# Fitting an antibody Fv to a YolD-like protein

This site on a YolD-like family protein from Bacillaceae mixes acidic and basic side chains with amides and aromatic rings, spread over helix, strand and loop. An antibody must cover the nonpolar surfaces while supplying partners for the polar groups it takes away from water.

Target sequence: MIPNEKRKRIQLLISESMEFHFDLSFVYLQGDHIVHFIGTVHYWNEDSGEIRIVNSFNDVVRMKLVNLIAVYIIK

Starting Fv: VH: QITLKESGPTLVKPTQTLTLTCTVSGFSLTRHDIHWIRQPPGKALEWLGVIRAKGYTLYNAAFMSRLTITKDNSKNQVVLTMNNMDPVDTATYYCAREATAMMVLDYWGQGTLVTVSS VL: DIQMTQSPSSLSASVGDRVTITCKASQDVDDMLAWYQQKPGKAPKLLIYDASKRYTGVPDRFSGSGYGTDFTFTISSLQPEDIATYFCQQLESLPWTFGQGTKLEIK

Predicted complex (target, then binder):
Amino acid sequence: MIPNEKRKRIQLLISESMEFHFDLSFVYLQGDHIVHFIGTVHYWNEDSGEIRIVNSFNDVVRMKLVNLIAVYIIK
Amino acid sequence: QITLKESGPTLVKPTQTLTLTCTVSGFSLTRHDIHWIRQPPGKALEWLGVIRAKGYTLYNAAFMSRLTITKDNSKNQVVLTMNNMDPVDTATYYCAREATAMMVLDYWGQGTLVTVSS
Amino acid sequence: DIQMTQSPSSLSASVGDRVTITCKASQDVDDMLAWYQQKPGKAPKLLIYDASKRYTGVPDRFSGSGYGTDFTFTISSLQPEDIATYFCQQLESLPWTFGQGTKLEIK
């Protein structure tokens, strides 16, 4: 299917996390490692594709959306 | 339109508890983190703590034993409580909001000077 | 804690001058650095975020640069209304920490 439709869904989740401050579960590539991180999106630069995710301890992950594998809402 | 205003006592005696209220307008406390910062006379600003939009708090370790931040979303109020005040705690106290998507403090209150003296 | 050392502590300049203020972080803060303007008795105003990005409505004469530990804030042509104290803030890690400020005066 068109990657554009999946990209739109991911962008909506990111926008909603920033606006409503709920946690998302991120799975992404960091080098050749798959990494998991749970947090709220606090920063999004649409030109660079950078997001910053902050957990409850204020650990900050900076990533590019191109490295994102999956995003899930946490219930 | 977006405003934050600190209110509370301007004079506190040593050992007493300080309570300051930050009243916000033009935005919702459910959508913005609120930070407390103070500035002692002639010194740099000091970050005290944050209450997240979703209700979690984080405190500067130097103050965490005597600092509590709470909020009431429906009243648009964030409350700072600091126990066991000392003359070195004399400072102007600010509340500030964290901007959406930029991770910076975009709007600050005017500040309120709190003097701690015997 | 990351210490922010700001220089100079005060500065006197003429209208039209180029003004430069620096901040040095004791640890790498990447580009997570903001600059604020504060006039006496007023709330601080955000000017620059991410070391170099102007906040909405901030005039072009204000700029910032740097990455890591060394940061520069510049006013390209000083105006009378720019009399204020300017300070930096790192936002890389808690506690967020601030430079001590630079008081800018017109001579």

Numbering is sequential along each chain and follows no antibody scheme. All structures and binding effects here are computed, so they are plausible estimates rather than measurements. Each round modifies the baseline, the best design so far.

## Round 1: light-chain p.Leu94Gln

Leu94 in CDR-L3 rests against target Asn58. For this binder, glutamine is predicted to be binding-neutral, and the baseline stays. Gln94 only grazes Asn58, while heavy-chain Arg52 gains contact with target His42, so the leucine contact seems dispensable.

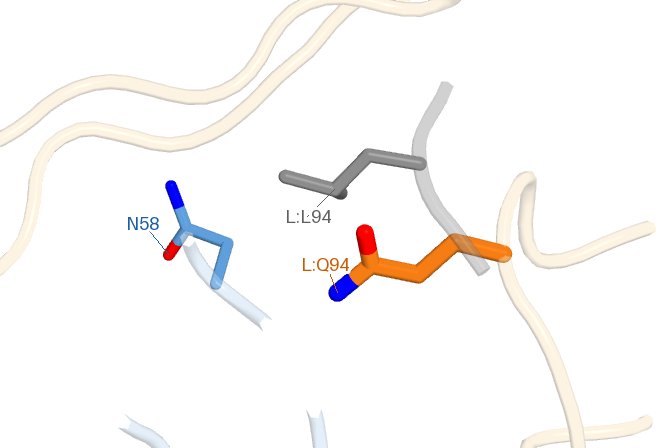
Light-chain p.Leu94Gln beside target Asn58, with the old side chain gray, the new one orange and the target blue. These views use one predicted model apiece and draw its polar contacts as dashes; the text follows the consensus of the predictions, so the two can differ.

## Round 2: heavy-chain p.Ala101Gly

Ala101 in CDR-H3 touches target Met18 and shares a backbone-to-backbone hydrogen bond with target Trp44. With glycine, the binder is expected to grip more tightly, and this becomes the baseline. The hydrogen bond survives and the Met18 contact goes. Removing the methyl may let the loop settle more comfortably against the target strand.

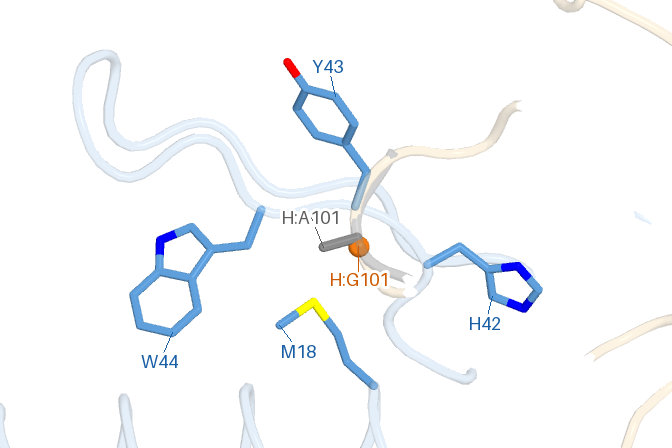
Heavy-chain p.Ala101Gly with target Met18, His42, Tyr43 and Trp44.

## Round 3: heavy-chain p.Arg31Leu/p.Ala53Thr

Arg31 in CDR-H1 lies against target Glu19 and Phe20, forming a salt bridge to Glu19 and a backbone hydrogen bond to target His21. Ala53 in CDR-H2 also touches His21. In this variant, predicted recognition is far poorer than in the baseline. No reliable pose emerges. Lost charge pairing or crowding by threonine could each contribute.

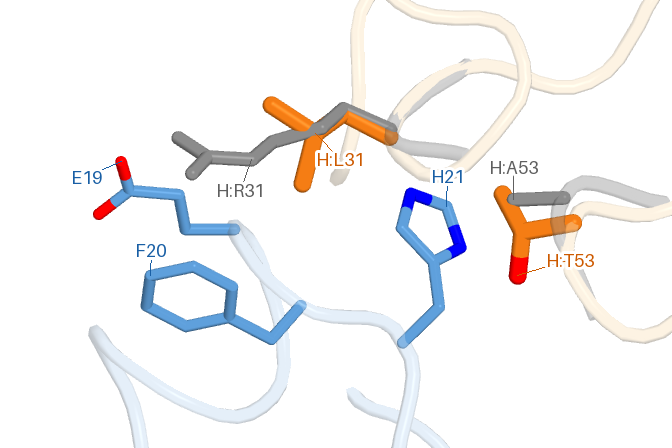
Heavy-chain p.Arg31Leu/p.Ala53Thr overlaid on the baseline pose, with target Glu19, Phe20 and His21.

## Round 4: heavy-chain p.Met103Ser

Met103 in CDR-H3 nestles against target His42, Tyr43 and Arg52. For serine, computed binding is much lower. The complex cannot be placed with confidence, but a short polar side chain presumably leaves those surfaces uncovered.

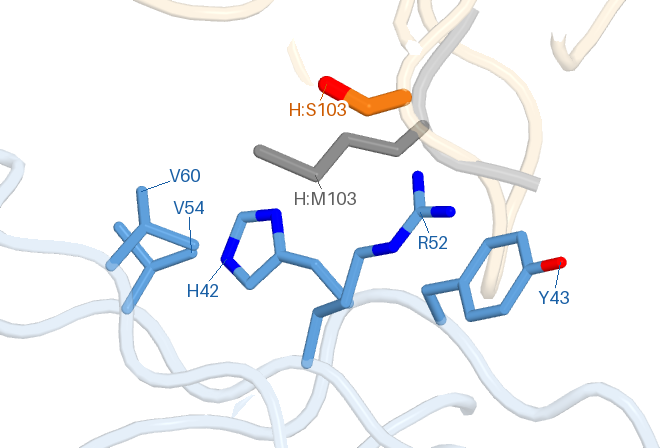
Heavy-chain p.Met103Ser overlaid on the baseline pose, near target His42, Tyr43 and Arg52.

## Round 5: heavy-chain p.Arg31His/p.Gly101Gln

Arg31 engages target Glu19, Phe20 and His21, while Gly101 bonds to the backbone of target Trp44. The substitutions are predicted to make the binder inferior to the baseline. His31 loses the salt bridge and the Phe20 contact. Gln101 bonds to the Trp44 backbone and reaches target Met18, and heavy-chain Met103 picks up target Val54. Either the lost charge or the added bulk could be responsible.

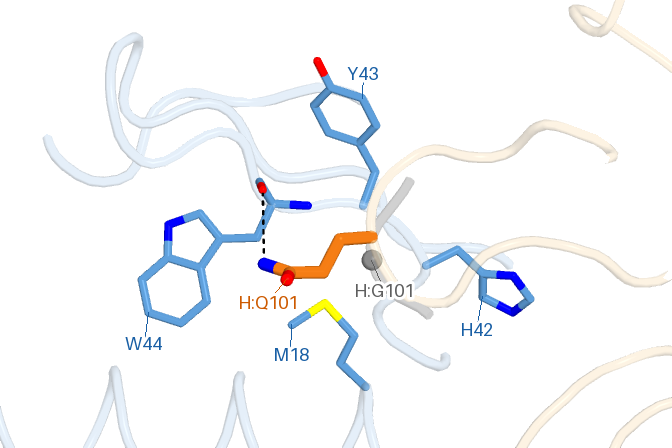
Heavy-chain p.Gly101Gln with target Met18, His42, Tyr43 and Trp44.

## Round 6: heavy-chain p.Glu98Ser

Glu98 in CDR-H3 hydrogen-bonds to target His42. Serine is predicted to hinder binding severely. There is no trustworthy pose to inspect, though serine may be too short to replace glutamate's polar interactions.

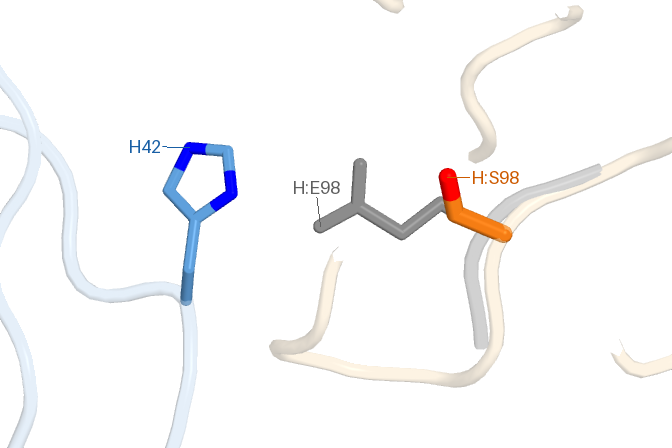
Heavy-chain p.Glu98Ser overlaid on the baseline pose, beside target His42.

## Round 7: heavy-chain p.Arg31Phe/p.Leu58Gln

Arg31 pairs with target Glu19, and Leu58 in CDR-H2 leans on target Asn58. Once both are replaced, the expected grip is looser than the baseline's. Phe31 keeps target Phe20 and His21 but loses Glu19, while Gln58 still touches Asn58. The missing salt bridge is a plausible cause, although neither substitution is tested alone.

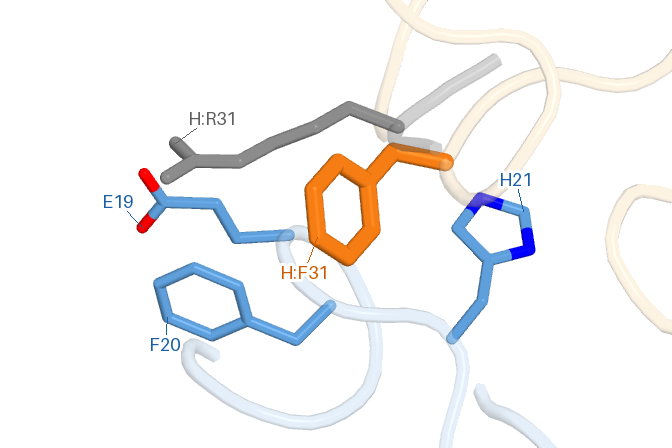
Heavy-chain p.Arg31Phe with target Glu19, Phe20 and His21.

## Round 8: light-chain p.Met32Ile

Met32 in CDR-L1 lies along target Arg52 and Arg62. In the isoleucine variant, modelled recognition is far poorer. Its placement is uncertain. A side chain branched near the backbone may fit here less readily than flexible methionine.

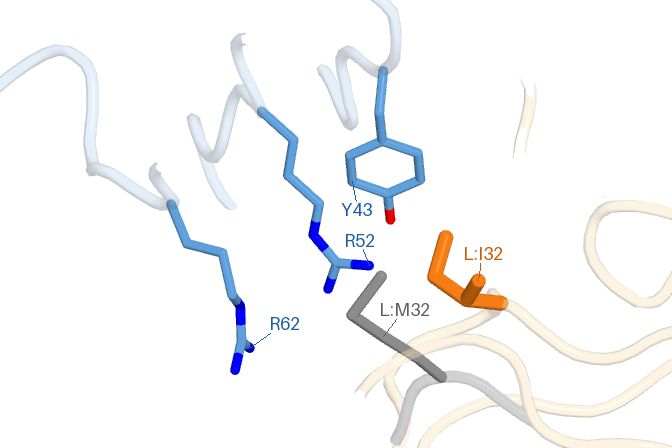
Light-chain p.Met32Ile with target Tyr43, Arg52 and Arg62.

## Round 9: heavy-chain p.Leu58Gln/light-chain p.Asp31His

Leu58 touches target Asn58, and Asp31 in CDR-L1 forms salt bridges with target Arg52 and Arg62. For this pair, predicted binding is higher, and both substitutions enter the baseline.

Gln58 keeps the Asn58 contact, while His31 trades the salt bridges for a hydrogen bond to target Asn45. Light-chain Asp30 now pairs with target Arg52 and light-chain Lys53 bonds to Asn45, though heavy-chain Lys54 loses its bond to target Thr40. The rearranged polar network may explain the gain, but neither substitution can take sole credit.

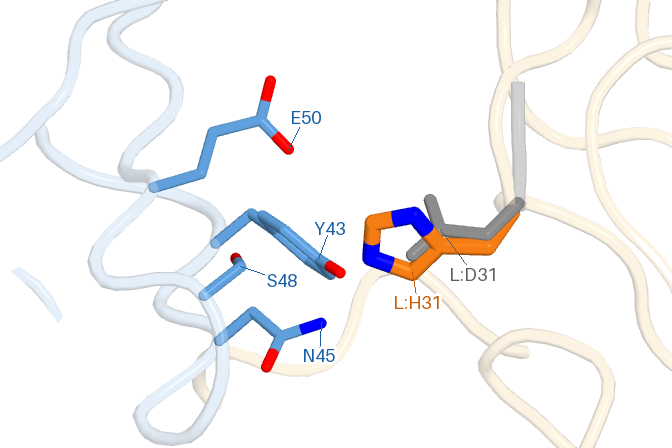
Light-chain p.Asp31His with target Tyr43, Asn45, Ser48 and Glu50, the earlier binder overlaid on the variant's pose.

## Round 10: light-chain p.Lys53His

Lys53 in CDR-L2 bonds to target Asn45 and forms a salt bridge with target Asp47. Histidine is predicted to make the binder inferior to the baseline. It offers only a hydrogen bond to Asp47, suggesting that lysine's reach and charge are useful.

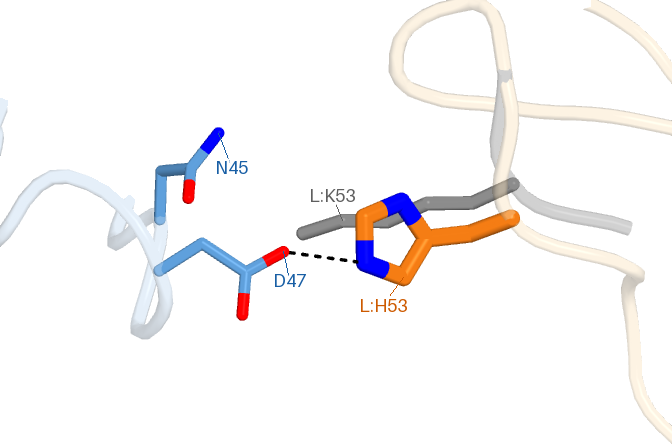
Light-chain p.Lys53His with target Asn45 and Asp47.

## Round 11: heavy-chain p.Arg31Thr

Arg31 still holds target Glu19, Phe20 and His21. Threonine greatly hinders computed binding. Only the backbone bond to His21 remains, so this single substitution points to the value of arginine's salt bridge and packing.

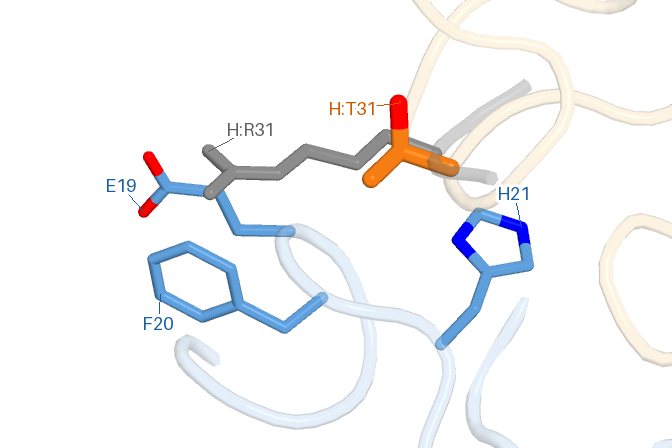
Heavy-chain p.Arg31Thr with target Glu19, Phe20 and His21.

## Round 12: heavy-chain p.Gln58Asn

Gln58 sits against target Asn58. With the shorter amide, the binder is expected to grip about as tightly, and glutamine stays. The contact persists, suggesting some freedom in length. Light-chain His31 loses its bond to target Asn45 without evident cost.

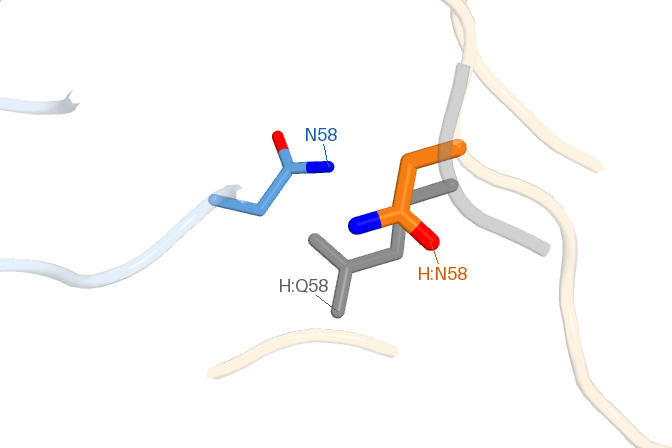
Heavy-chain p.Gln58Asn beside target Asn58.

## Round 13: heavy-chain p.Glu98Phe

In this baseline, Glu98 only brushes target His42. With phenylalanine, predicted recognition is far poorer. No dependable pose results, and so slight a contact does not explain the loss. Since serine also fares badly, glutamate may help organize CDR-H3.

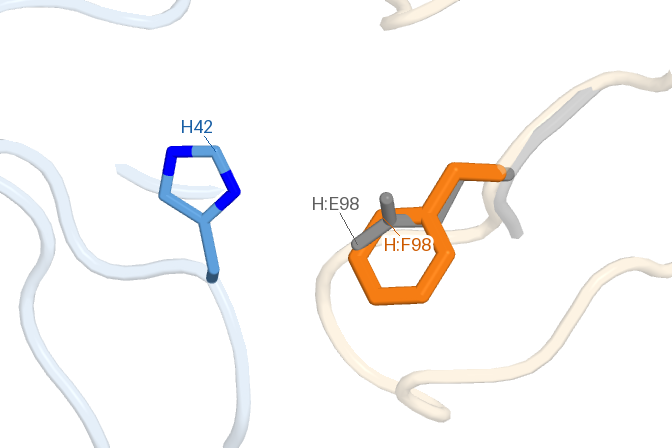
Heavy-chain p.Glu98Phe overlaid on the baseline pose, beside target His42.

## Round 14: heavy-chain p.Arg52Leu

Arg52 in CDR-H2 hydrogen-bonds to target Asn58. For leucine, modelled binding is much lower. It scarcely reaches target His42 and Asn58, and its lack of a side-chain hydrogen-bond donor probably matters.

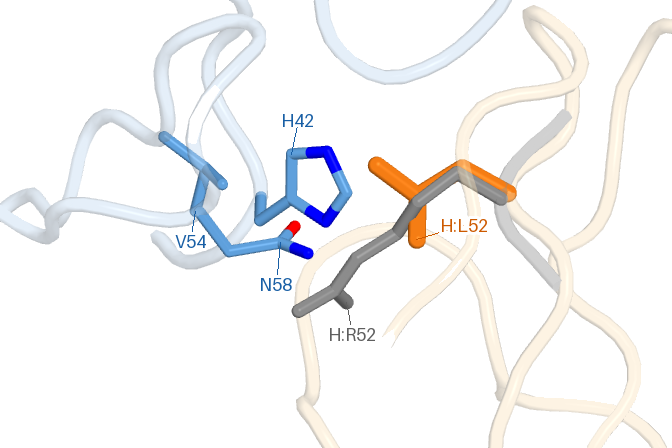
Heavy-chain p.Arg52Leu with target His42, Val54 and Asn58.

## Round 15: light-chain p.Met32Glu

Met32 now rests on target Tyr43 and Arg52. Glutamate is predicted to make the binder far inferior to the baseline. The pose is unresolved. Despite the nearby target arginines, burying a carboxylate here may cost more than charge pairing repays.

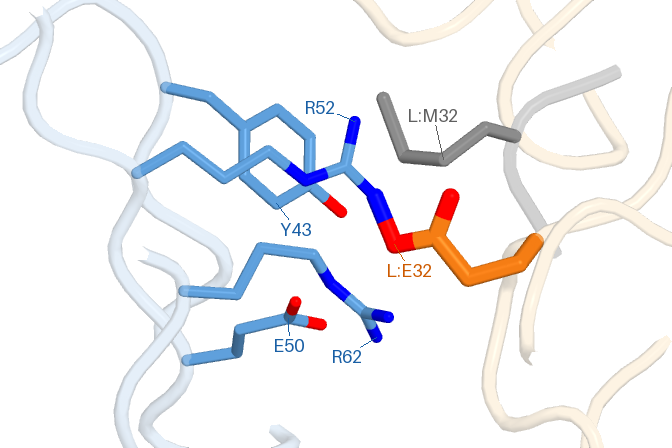
Light-chain p.Met32Glu with target Tyr43, Glu50, Arg52 and Arg62.

## Round 16: heavy-chain p.Ala53Thr/light-chain p.Met32Trp

Ala53 touches target His21, and Met32 covers target Tyr43 and Arg52. Together, the substitutions strongly hinder predicted binding. No convincing pose is found. Both add bulk, so crowding at either position is possible.

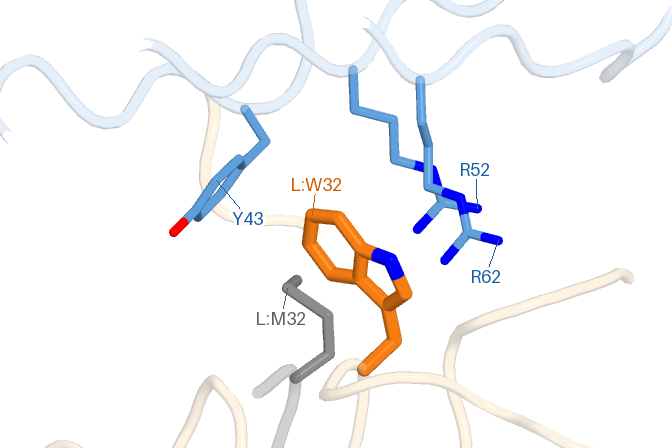
Light-chain p.Met32Trp with target Tyr43, Arg52 and Arg62.

## Round 17: light-chain p.Met32Ile

Isoleucine returns on the current baseline, where Met32 contacts target Tyr43 and Arg52. The expected grip is looser, though the drop is smaller than in round 8. Ile32 keeps both contacts, and heavy-chain Gln58 and Glu98 gain hydrogen bonds to target Asn58 and His42, respectively. However, heavy-chain Met103 loses target Arg52, so branching may disturb neighbouring packing.

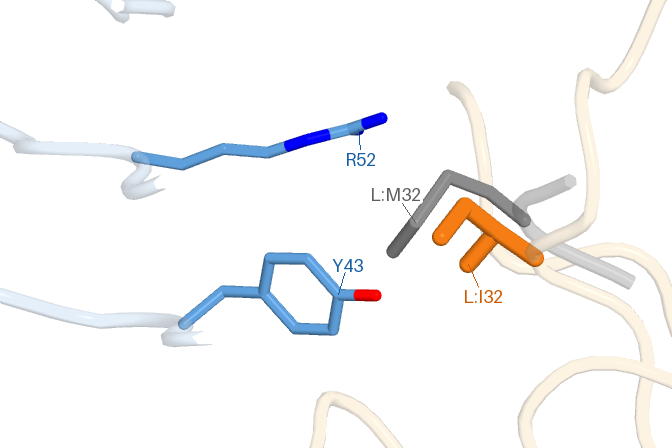
Light-chain p.Met32Ile with target Tyr43 and Arg52.

## Round 18: heavy-chain p.Tyr56Asn

Tyr56 in CDR-H2 lies against target Ser56. In the asparagine variant, predicted recognition improves, and the substitution is kept. Asn56 hydrogen-bonds to the backbone of target Ser56 and to target Asn58. A compact amide apparently suits this polar stretch better than a ring.

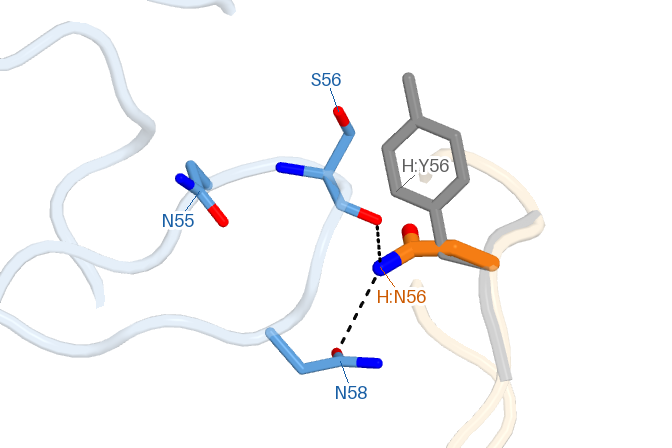
Heavy-chain p.Tyr56Asn with target Asn55, Ser56 and Asn58.

## The resulting design

The round 18 variant ranks best, with predicted binding far better than the start. It carries heavy-chain p.Tyr56Asn/p.Leu58Gln/p.Ala101Gly and light-chain p.Asp31His, and its interface is modelled with confidence.

Final Fv: VH: QITLKESGPTLVKPTQTLTLTCTVSGFSLTRHDIHWIRQPPGKALEWLGVIRAKGNTQYNAAFMSRLTITKDNSKNQVVLTMNNMDPVDTATYYCAREATGMMVLDYWGQGTLVTVSS VL: DIQMTQSPSSLSASVGDRVTITCKASQDVDHMLAWYQQKPGKAPKLLIYDASKRYTGVPDRFSGSGYGTDFTFTISSLQPEDIATYFCQQLESLPWTFGQGTKLEIK

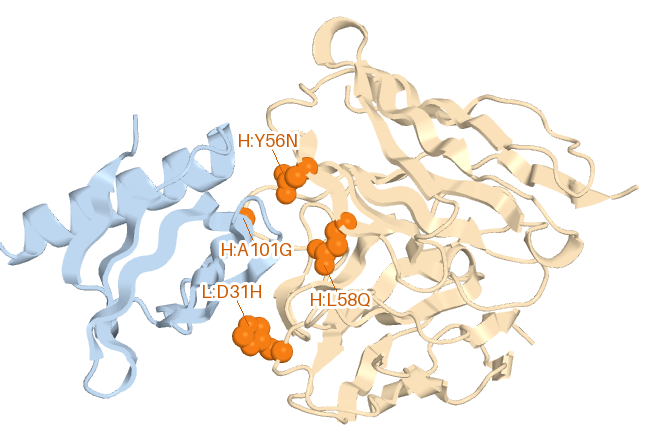
The whole complex, with the target pale blue, the binder pale orange and side chains that differ from the start as orange spheres.

## What this target wants from a binder

On the heavy chain, the predictions favor arginine at 31 for target Glu19 and Phe20, and arginine at 52 with a small amide at 56 for hydrogen bonds around target Asn58. In CDR-H3 they favor glutamate at 98, glycine at 101 against the backbone of target Trp44, and methionine at 103 across target His42, Tyr43 and Arg52.

On the light chain, they favor flexible, unbranched methionine at 32 against target Tyr43 and Arg52, and lysine at 53 for target Asn45 and Asp47. Light-chain His31 is supported only together with heavy-chain Gln58. Light-chain Asp30 and Glu92 pair with target Arg52 and Arg62 in the final model, but neither is varied.

Light-chain 94 and heavy-chain 58 appear to allow some latitude. The predictions argue against replacing heavy-chain Arg31, Arg52 or Glu98, cutting heavy-chain Met103 down to a small polar residue, or putting branching or negative charge at light-chain 32.